Nanobody variants against a YdhG-like domain-containing protein

The target was a YdhG-like domain-containing protein from Geodermatophilaceae.

Target sequence: MPTDPEADDLLSEHPEAVAATAQRLRTVLLEAHPQLEERVRRGWHSINYRDPVAGFVCAIFPTADRVQLVFEHGARLPDPEGRLSGTGKQVRTLDLTTPEEVDAAVVATFLDHAVELGAALRSR

Starting nanobody (numbered sequentially, not by an antibody scheme): QLQLVESGGGLVQAGGSLRLSCTASGSSDLMGWFRQGPGKEREFVAYIAWWAGSRYYADSVKGRFTISRDNAKNTLYLQMNSLKSEDTAVYYCAALIFSGDWKDVWGKGTRVTVSS

Predicted complex (target, then binder):
């Protein structure tokens, strides 16, 4: 089940720009890694992505004014240009406010690293 | 493995206040409160996203409830003000484990009854 039909309903609860940004991001993630399983976590207000080998990879958290693409182990991802936000021990986010800000190559590169990291962590 | 224990529930008159606590046996990046009223499905109340310090509230509790966390004590709080009879429910502390095979961690719940 590559997509979750509840995602459209969840995103419809947000401003048009936020919904459109999240929809663009969903497309970019699944085109880069079509094996990902998408699941809406309605209670947590998120759209989560899991790889068969790596497990959890990332989640989309729409907010009132932006979309956060959340990487659980984001602090360990290569980020030479400082694109990720966050100050905690592990979690980092890519913050996006418009569909035009969603750079498919940038997102795909972080996703590639996240899948590789997740696979390595689970094989240990 | 992560365990959550709620406390602070009780009987309170409409318009009153109550503070719930949830002590966690470890840390989690996303914790929140859910509730289940009589004959109803469990519903979202509020969560706090650790990575950004963001707080989110169900529309039904906005302006009345405040979620907060004490990291030193591994304790999540829900301050509930201006309580209404509709707030009567069992309140559950929950944590989302991103790698937890689609399953959340739940406490046993604490009962809140709001009398008119």
């Amino acid at each position: 089940m590559p997509t979750d039909p509840e995602a459209d309903d969840l995103l419809s609860e947000h401003p048009e720009a936020v919904a459109a940004t999240a929809q663009r991001l969903r497309t970019v993630l699944l085109e880069a890694h079509p094996q990902l399983e998408e699941r809406v976590r309605r209670g947590w207000h998120s759209i989560n992505y899991r790889d068969p080998v790596a497990g959890f990879v990332c989640a989309i958290f729409p907010t009132a004014d932006r979309v956060q693409l959340v990487f659980e182990h984001g602090a360990r991802l290569p980020d030479p240009e400082g694109r990720l936000s966050g100050t905690g021990k592990q979690v980092r986010t890519l913050d996006l406010t418009t569909p035009e800000e969603v750079d498919a190559a940038v997102v795909a590169t972080f996703l590639d690293h996240a899948v590789e990291l997740g696979a390595a962590l689970r094989s240990r | 493995q992560l365990q959550l224990v709620e406390s602070g529930g009780g009987l309170v008159q409409a318009g009153g206040s109550l503070r719930l606590s949830c002590t966690a046996s470890g840390s989690s990046d996303l914790m929140g409160w859910f509730r289940q009223g009589p004959g109803k499905e469990r519903e979202f109340v509020a969560y706090i996203a650790w990575w950004a310090g963001s707080r989110y509230y169900a529309d039904s509790v906005k302006g009345r409830f405040t979620i907060s966390r004490d990291n030193a004590k591994n304790t999540l709080y829900l301050q509930m003000n201006s309580l209404k009879s509709e707030d009567t429910a069992v309140y559950y502390c929950a944590a989302l484990i991103f790698s937890g095979d689609w399953k959340d961690v739940w406490g046993k719940g604490t009962r809140v009854t709001v009398s008119s």

All structures and effects on binding were predicted by computer, and none was measured.

Trial 1. The starting nanobody, as the first template, received Y to I at position 47 and D to Y at position 104. Predicted binding was greatly reduced. Binder Y47 had rested against target W44 and F61, while binder D104 had formed a salt bridge with target R41 and a hydrogen bond to W44. The variant could not be placed reliably, and either substitution may have been responsible.

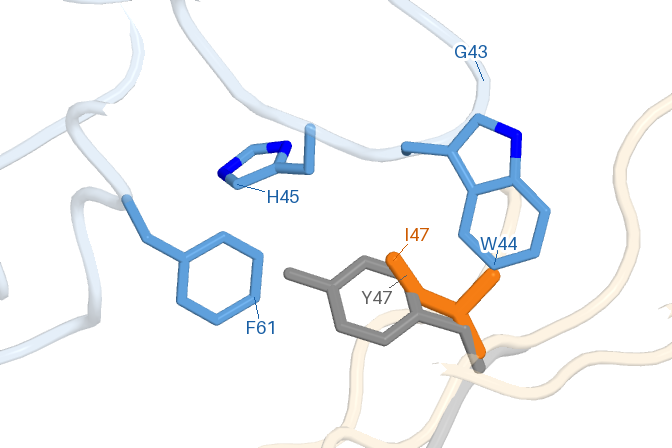
Y to I at position 47, with the old side chain gray, the new one orange and target G43, W44, H45 and F61 blue. Dashes in these pictures mark polar contacts in a single prediction; the text follows the consensus of the predictions, so the two can differ.

Trial 2. Substituting L to E at position 96 and D to Q at position 104 reduced predicted binding. Both original residues had lain against target W44, and no dependable complex emerged without them. Glutamate probably suited that aromatic surface poorly, and glutamine lacked the charge for a salt bridge to target R41.

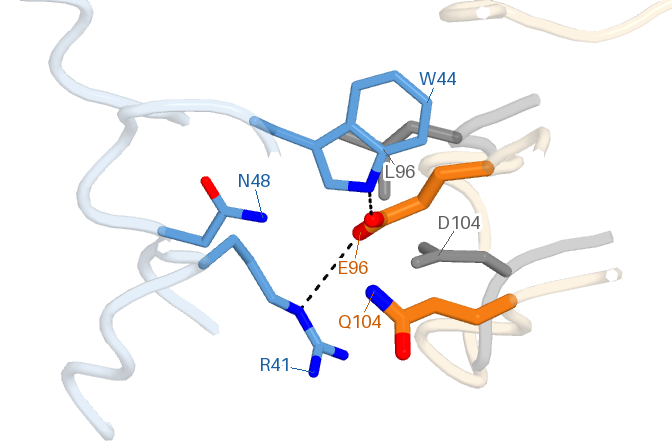
L to E at position 96 and D to Q at position 104, beside target R41, W44 and N48.

Trial 3. With A to M at position 95 and W to D at position 102, predicted binding was essentially unchanged, and the template was kept. Binder residue 95 only grazed target W44 in either form. Binder D102 gave up the tryptophan's packing against target E37, R39, N48 and R50, but kept the backbone hydrogen bond to R41 and added a hydrogen bond to N48. The large ring appeared dispensable.

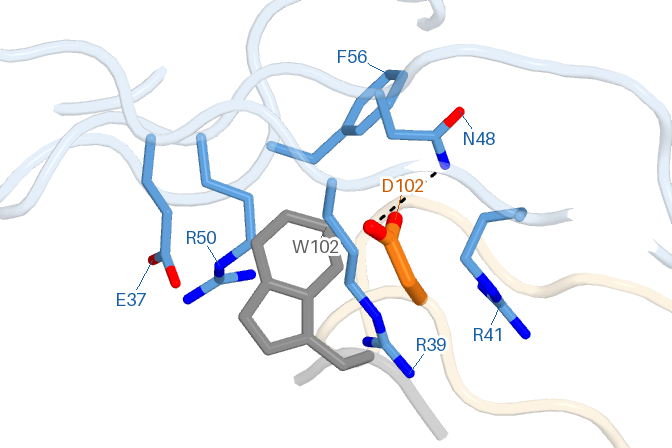
W to D at position 102, near target E37, R39, R41, N48 and R50.

Trial 4. The substitutions were L to D at position 30 and S to M at position 99. Predicted binding was sharply reduced, and the binding geometry became uncertain. Binder L30 had nestled against target W44 and F61, whereas binder S99 had hardly reached target F56 and E72. Placing a charge against the two aromatic rings seemed the likelier cause.

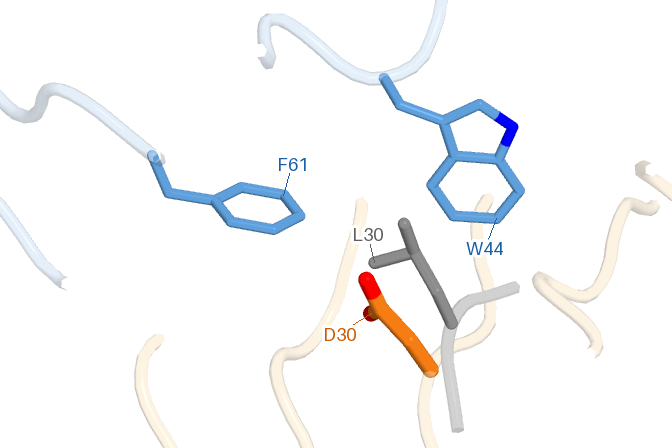
L to D at position 30, beside target W44 and F61.

Trial 5. After F to Y at position 98 and S to R at position 99, predicted binding was reduced. Binder Y98 still met target F56 and E72 but lost F61. Binder R99 gained a backbone hydrogen bond to target E72, while binder W102 lost its bond to target R41 and its packing against R50. These losses apparently outweighed the gain.

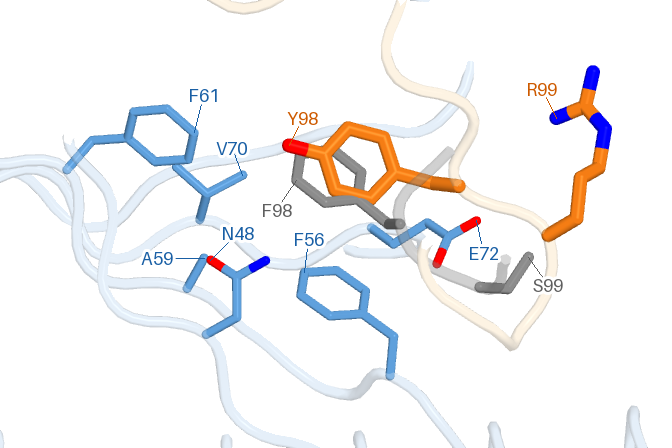
F to Y at position 98 and S to R at position 99, near target F56, F61 and E72.

Trial 6. Combining A to D at position 52 with L to Y at position 96 improved predicted binding. Where alanine had only brushed target Q68, binder D52 hydrogen-bonded to it and formed a salt bridge with target R66. Binder Y96 kept leucine's contact with target W44, leaned on R41 and hydrogen-bonded to R41 and N48. Both substitutions supplied partners for polar target groups, so either may have helped. This variant became the template.

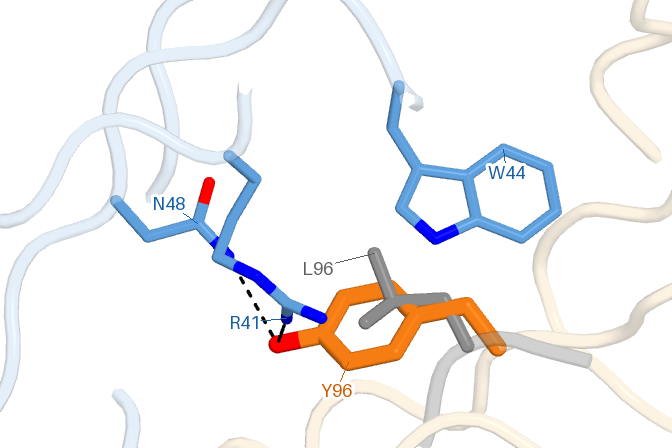
L to Y at position 96, among target R41, W44 and N48.

Trial 7. This trial paired M to V at position 31 with Y to V at position 96, and predicted binding was reduced. Binder residue 31 remained at the fringe of target W44. Binder V96 still contacted W44, but its short, nonpolar side chain could not hydrogen-bond to target R41 and N48. Binder F98 also lost target F61 and V70, and new packing by binder D29 and W102 apparently did not compensate.

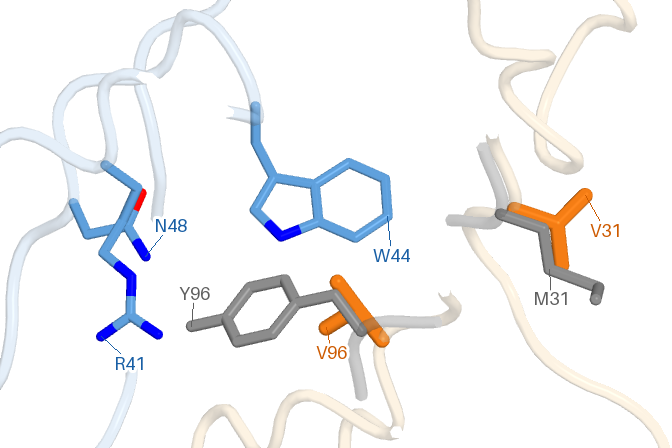
M to V at position 31 and Y to V at position 96, with target R41, W44 and N48.

Trial 8. With L to K at position 30 and F to Y at position 98, predicted binding was strongly reduced. Binder K30 only skimmed target W44 and E72, forfeiting leucine's packing against W44 and F61. Binder Y98 kept target F56 but lost F61, V70 and E72. Both results suggested that this largely hydrophobic patch disfavored added polarity.

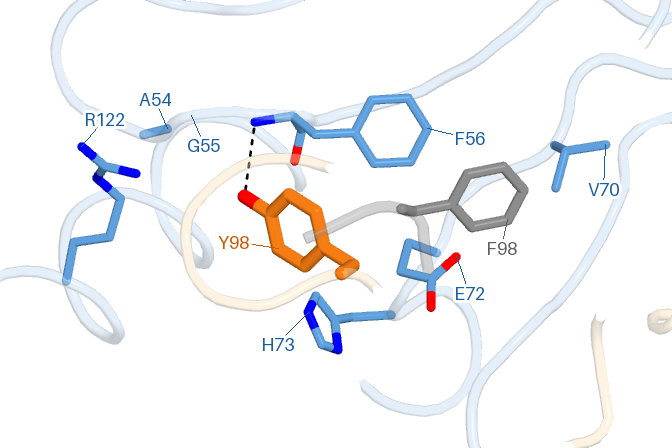
F to Y at position 98, near target F56, V70, E72 and H73.

Trial 9. Substituting F to R at position 98 and D to L at position 104 greatly reduced predicted binding. No reliable arrangement was obtained. A charge had replaced the ring lying against target F56, F61 and V70, and a nonpolar side chain had replaced the acidic partner of target R41. Either mismatch could have accounted for the result.

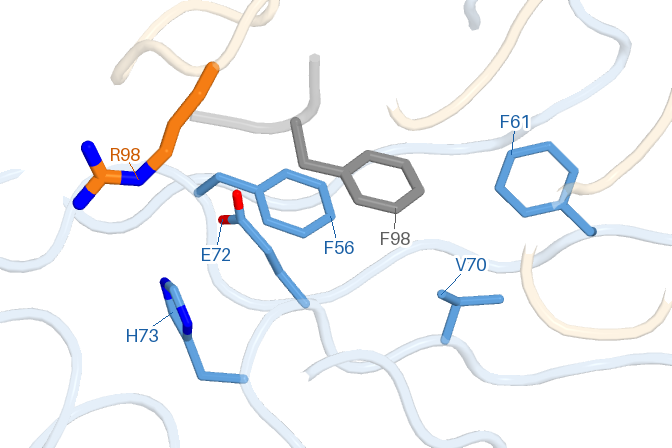
F to R at position 98, with the variant laid onto the template's pose near target F56, F61, V70 and E72.

Trial 10. The template received W to S at position 102 and D to F at position 104. Predicted binding was reduced. Binder S102 kept only marginal contact with target R41 and R50. Binder F104 still lay against target W44 but lost the hydrogen bond to it and the salt bridge to R41, and binder Y96 also lost its bond to R41. Given trial 3, the missing polar interactions probably mattered more than the missing tryptophan ring.

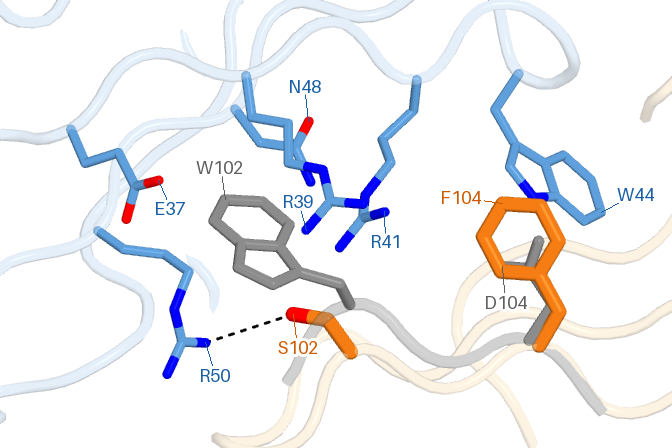
W to S at position 102 and D to F at position 104, near target R41, W44 and R50.

Trial 11. Following G to L at position 32 and S to K at position 54, predicted binding was much reduced, with no trustworthy model of the complex. Binder G32 had lightly touched target W44, as binder S54 had touched target R66 and Q68. Leucine may have crowded the tryptophan, or lysine may have been repelled by the arginine.

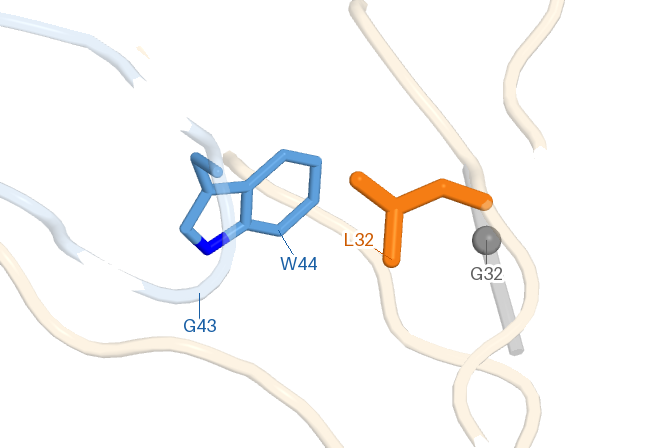
G to L at position 32, beside target G43 and W44.

Trial 12. Together, Y to T at position 96 and F to N at position 98 reduced predicted binding. Binder T96 scarcely reached target R41 and W44, and binder N98 retained only a glancing contact with target E72. The small polar side chains probably left too much of the target's aromatic surface uncovered.

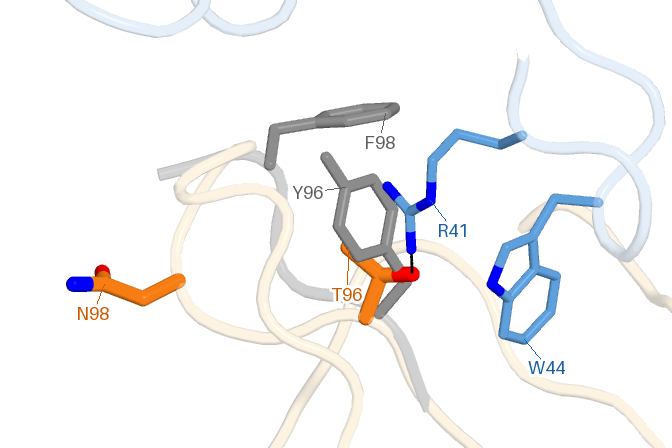
Y to T at position 96 and F to N at position 98, with the old binder laid onto the new pose near target R41 and W44.

Trial 13. For L to F at position 30 with Y to P at position 96, predicted binding was reduced. Binder F30 contacted target W44 and F61, as leucine had. Binder P96 kept target W44 but lost R41 and N48. Those losses, or proline's constraint on the backbone, seemed the likelier explanation, although the bulkier F30 was not tested alone.

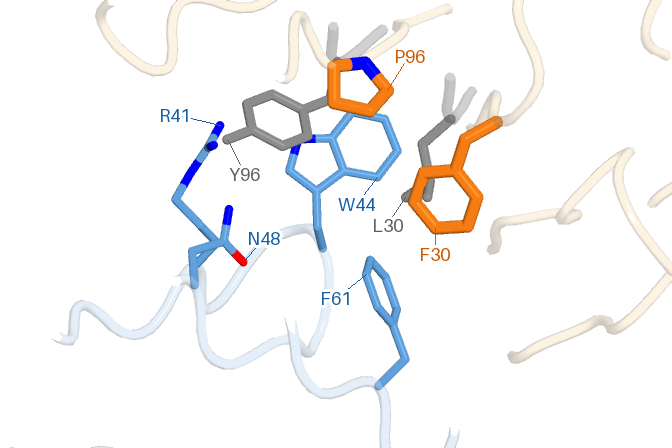
L to F at position 30 and Y to P at position 96, with target R41, W44, N48 and F61.

Trial 14. Introducing G to Y at position 32 and A to V at position 94 left predicted binding severely reduced. Both small binder residues had bordered target W44, and the enlarged variant could not be positioned with confidence. As in trial 11, added bulk may have filled the space that the target's tryptophan needed.

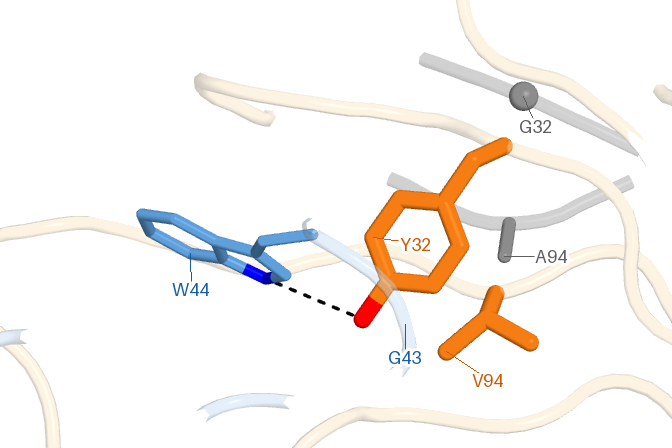
G to Y at position 32 and A to V at position 94, beside target G43 and W44.

Trial 15. With S to T at position 54 and F to L at position 98, predicted binding was improved. Binder T54 hydrogen-bonded to target R66, which serine had only brushed. Binder L98 lost target V70 but kept F56, F61 and E72, and neighboring binder S99 gained a hydrogen bond to E72. A nonaromatic hydrophobic residue thus seemed sufficient at position 98. Both substitutions entered the template.

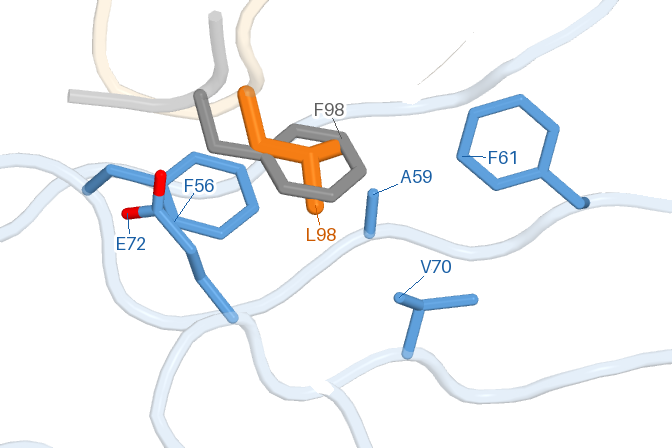
F to L at position 98, among target F56, F61, V70 and E72.

Trial 16. Substituting D to R at position 52 and L to F at position 98 reduced predicted binding. Binder R52 gained a salt bridge with target D95 and a hydrogen bond to S85, but lost the bond to Q68 and brought a like charge close to R66. Binder T54 also lost its bond to R66. Binder F98 exchanged target F61 for V70 and V91. Pairing with target R66 may have been worth more than pairing with D95, though the charge reversal was not isolated.

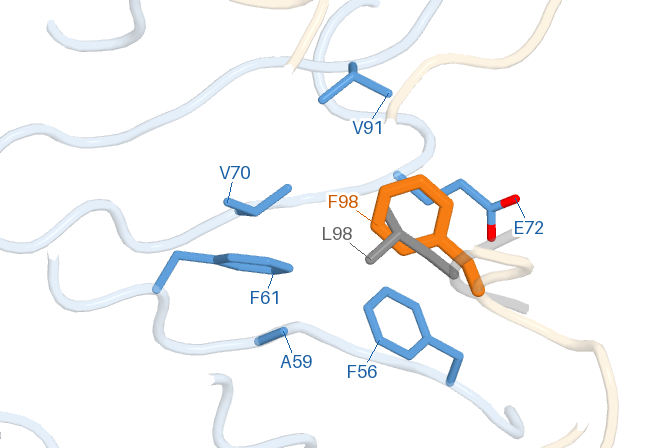
L to F at position 98, near target F56, F61, V70, E72 and V91.

Trial 17. The substitutions were Y to R at position 56 and S to N at position 99, and predicted binding was greatly reduced. Binder Y56 had hydrogen-bonded to target H14 and rested against H14, H45 and T63. Arginine kept only H45 of these, adding a hydrogen bond to it and a salt bridge with target E13. Binder N99 contacted target F56 and E72, while binder F44 lost target H45. These mixed changes did not readily explain so large a drop.

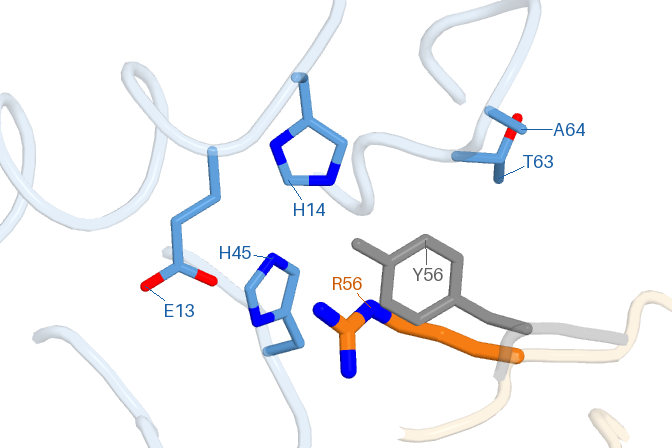
Y to R at position 56, near target E13, H14, H45 and T63.

Trial 18. After G to L at position 100 and W to E at position 102, predicted binding was improved. Binder residue 100 made no consistent target contact in either form. Binder E102 only grazed target R39 and R41, giving up the tryptophan's broad packing, while binder D29 gained packing and L98 a backbone hydrogen bond with target E72. Attraction to the arginines or an altered loop shape may have helped, but the contacts left the cause unclear. The variant became the template.

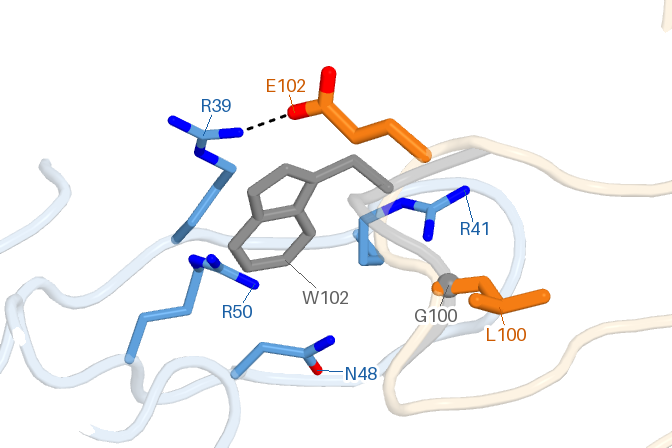
G to L at position 100 and W to E at position 102, with target R39, R41, N48 and R50.

Trial 19. Pairing Y to N at position 96 with S to G at position 99 left predicted binding about the same, and the template was retained. Binder N96 kept target W44 but lost the hydrogen bonds to R41 and N48, and binder G99 kept a backbone bond to target E72. Binder E102 now hydrogen-bonded to target N48 and, by a backbone bond, to R41, possibly taking over the tyrosine's role.

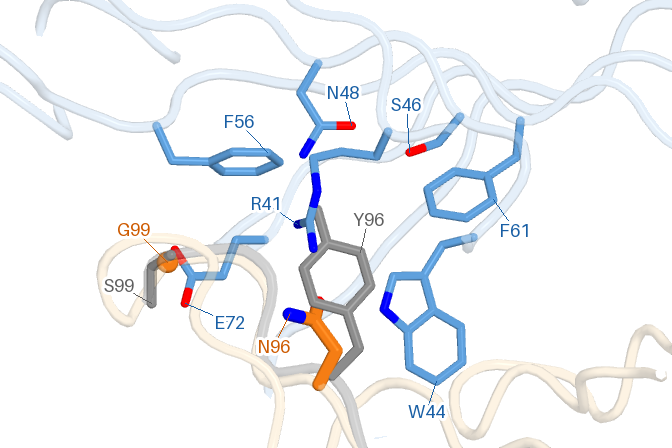
Y to N at position 96 and S to G at position 99, near target R41, W44, N48 and E72.

The best design was that of trial 18, with predicted binding greatly improved over the start. It carried D52 and Y96 from trial 6, T54 and L98 from trial 15, and L100 and E102 from trial 18.

Final sequence: QLQLVESGGGLVQAGGSLRLSCTASGSSDLMGWFRQGPGKEREFVAYIAWWDGTRYYADSVKGRFTISRDNAKNTLYLQMNSLKSEDTAVYYCAAYILSLDEKDVWGKGTRVTVSS

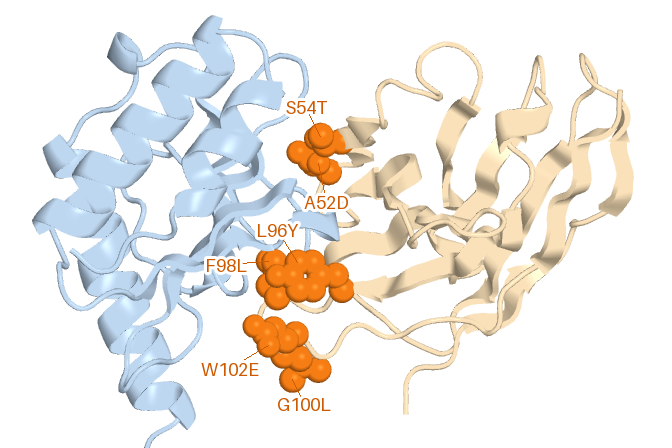
The final complex, with the target pale blue, the binder pale orange and side chains that differ from the start as orange spheres.

Overall, the predictions favored hydrophobic cover for the target's aromatic residues, surrounded by matched polar partners. Because substitutions came in pairs, preferences at single positions remained inferences. Binder L30, F34, Y47, A94 and Y96 enclosed target W44, with small residues at binder positions 32 and 94 apparently leaving it room. Binder L30, Y47, W51 and L98 covered target F61, and L98 also reached target F56.

Around this core, the favored designs had aspartate at binder position 104 for target R41 and W44, aspartate at 52 and threonine at 54 for target R66, and tyrosine at 56 for target H14, H45 and T63. Hydrogen bonds to target R41 and N48 came from binder Y96 or, in one comparable variant, from E102. An acidic residue at binder position 102 appeared to serve at least as well as tryptophan.

The predictions disfavored variants with a charge at binder position 30, added bulk at 32 or 94, a polar or charged side chain at 98, a positive charge at 52, 54 or 56, or any tested replacement of D104.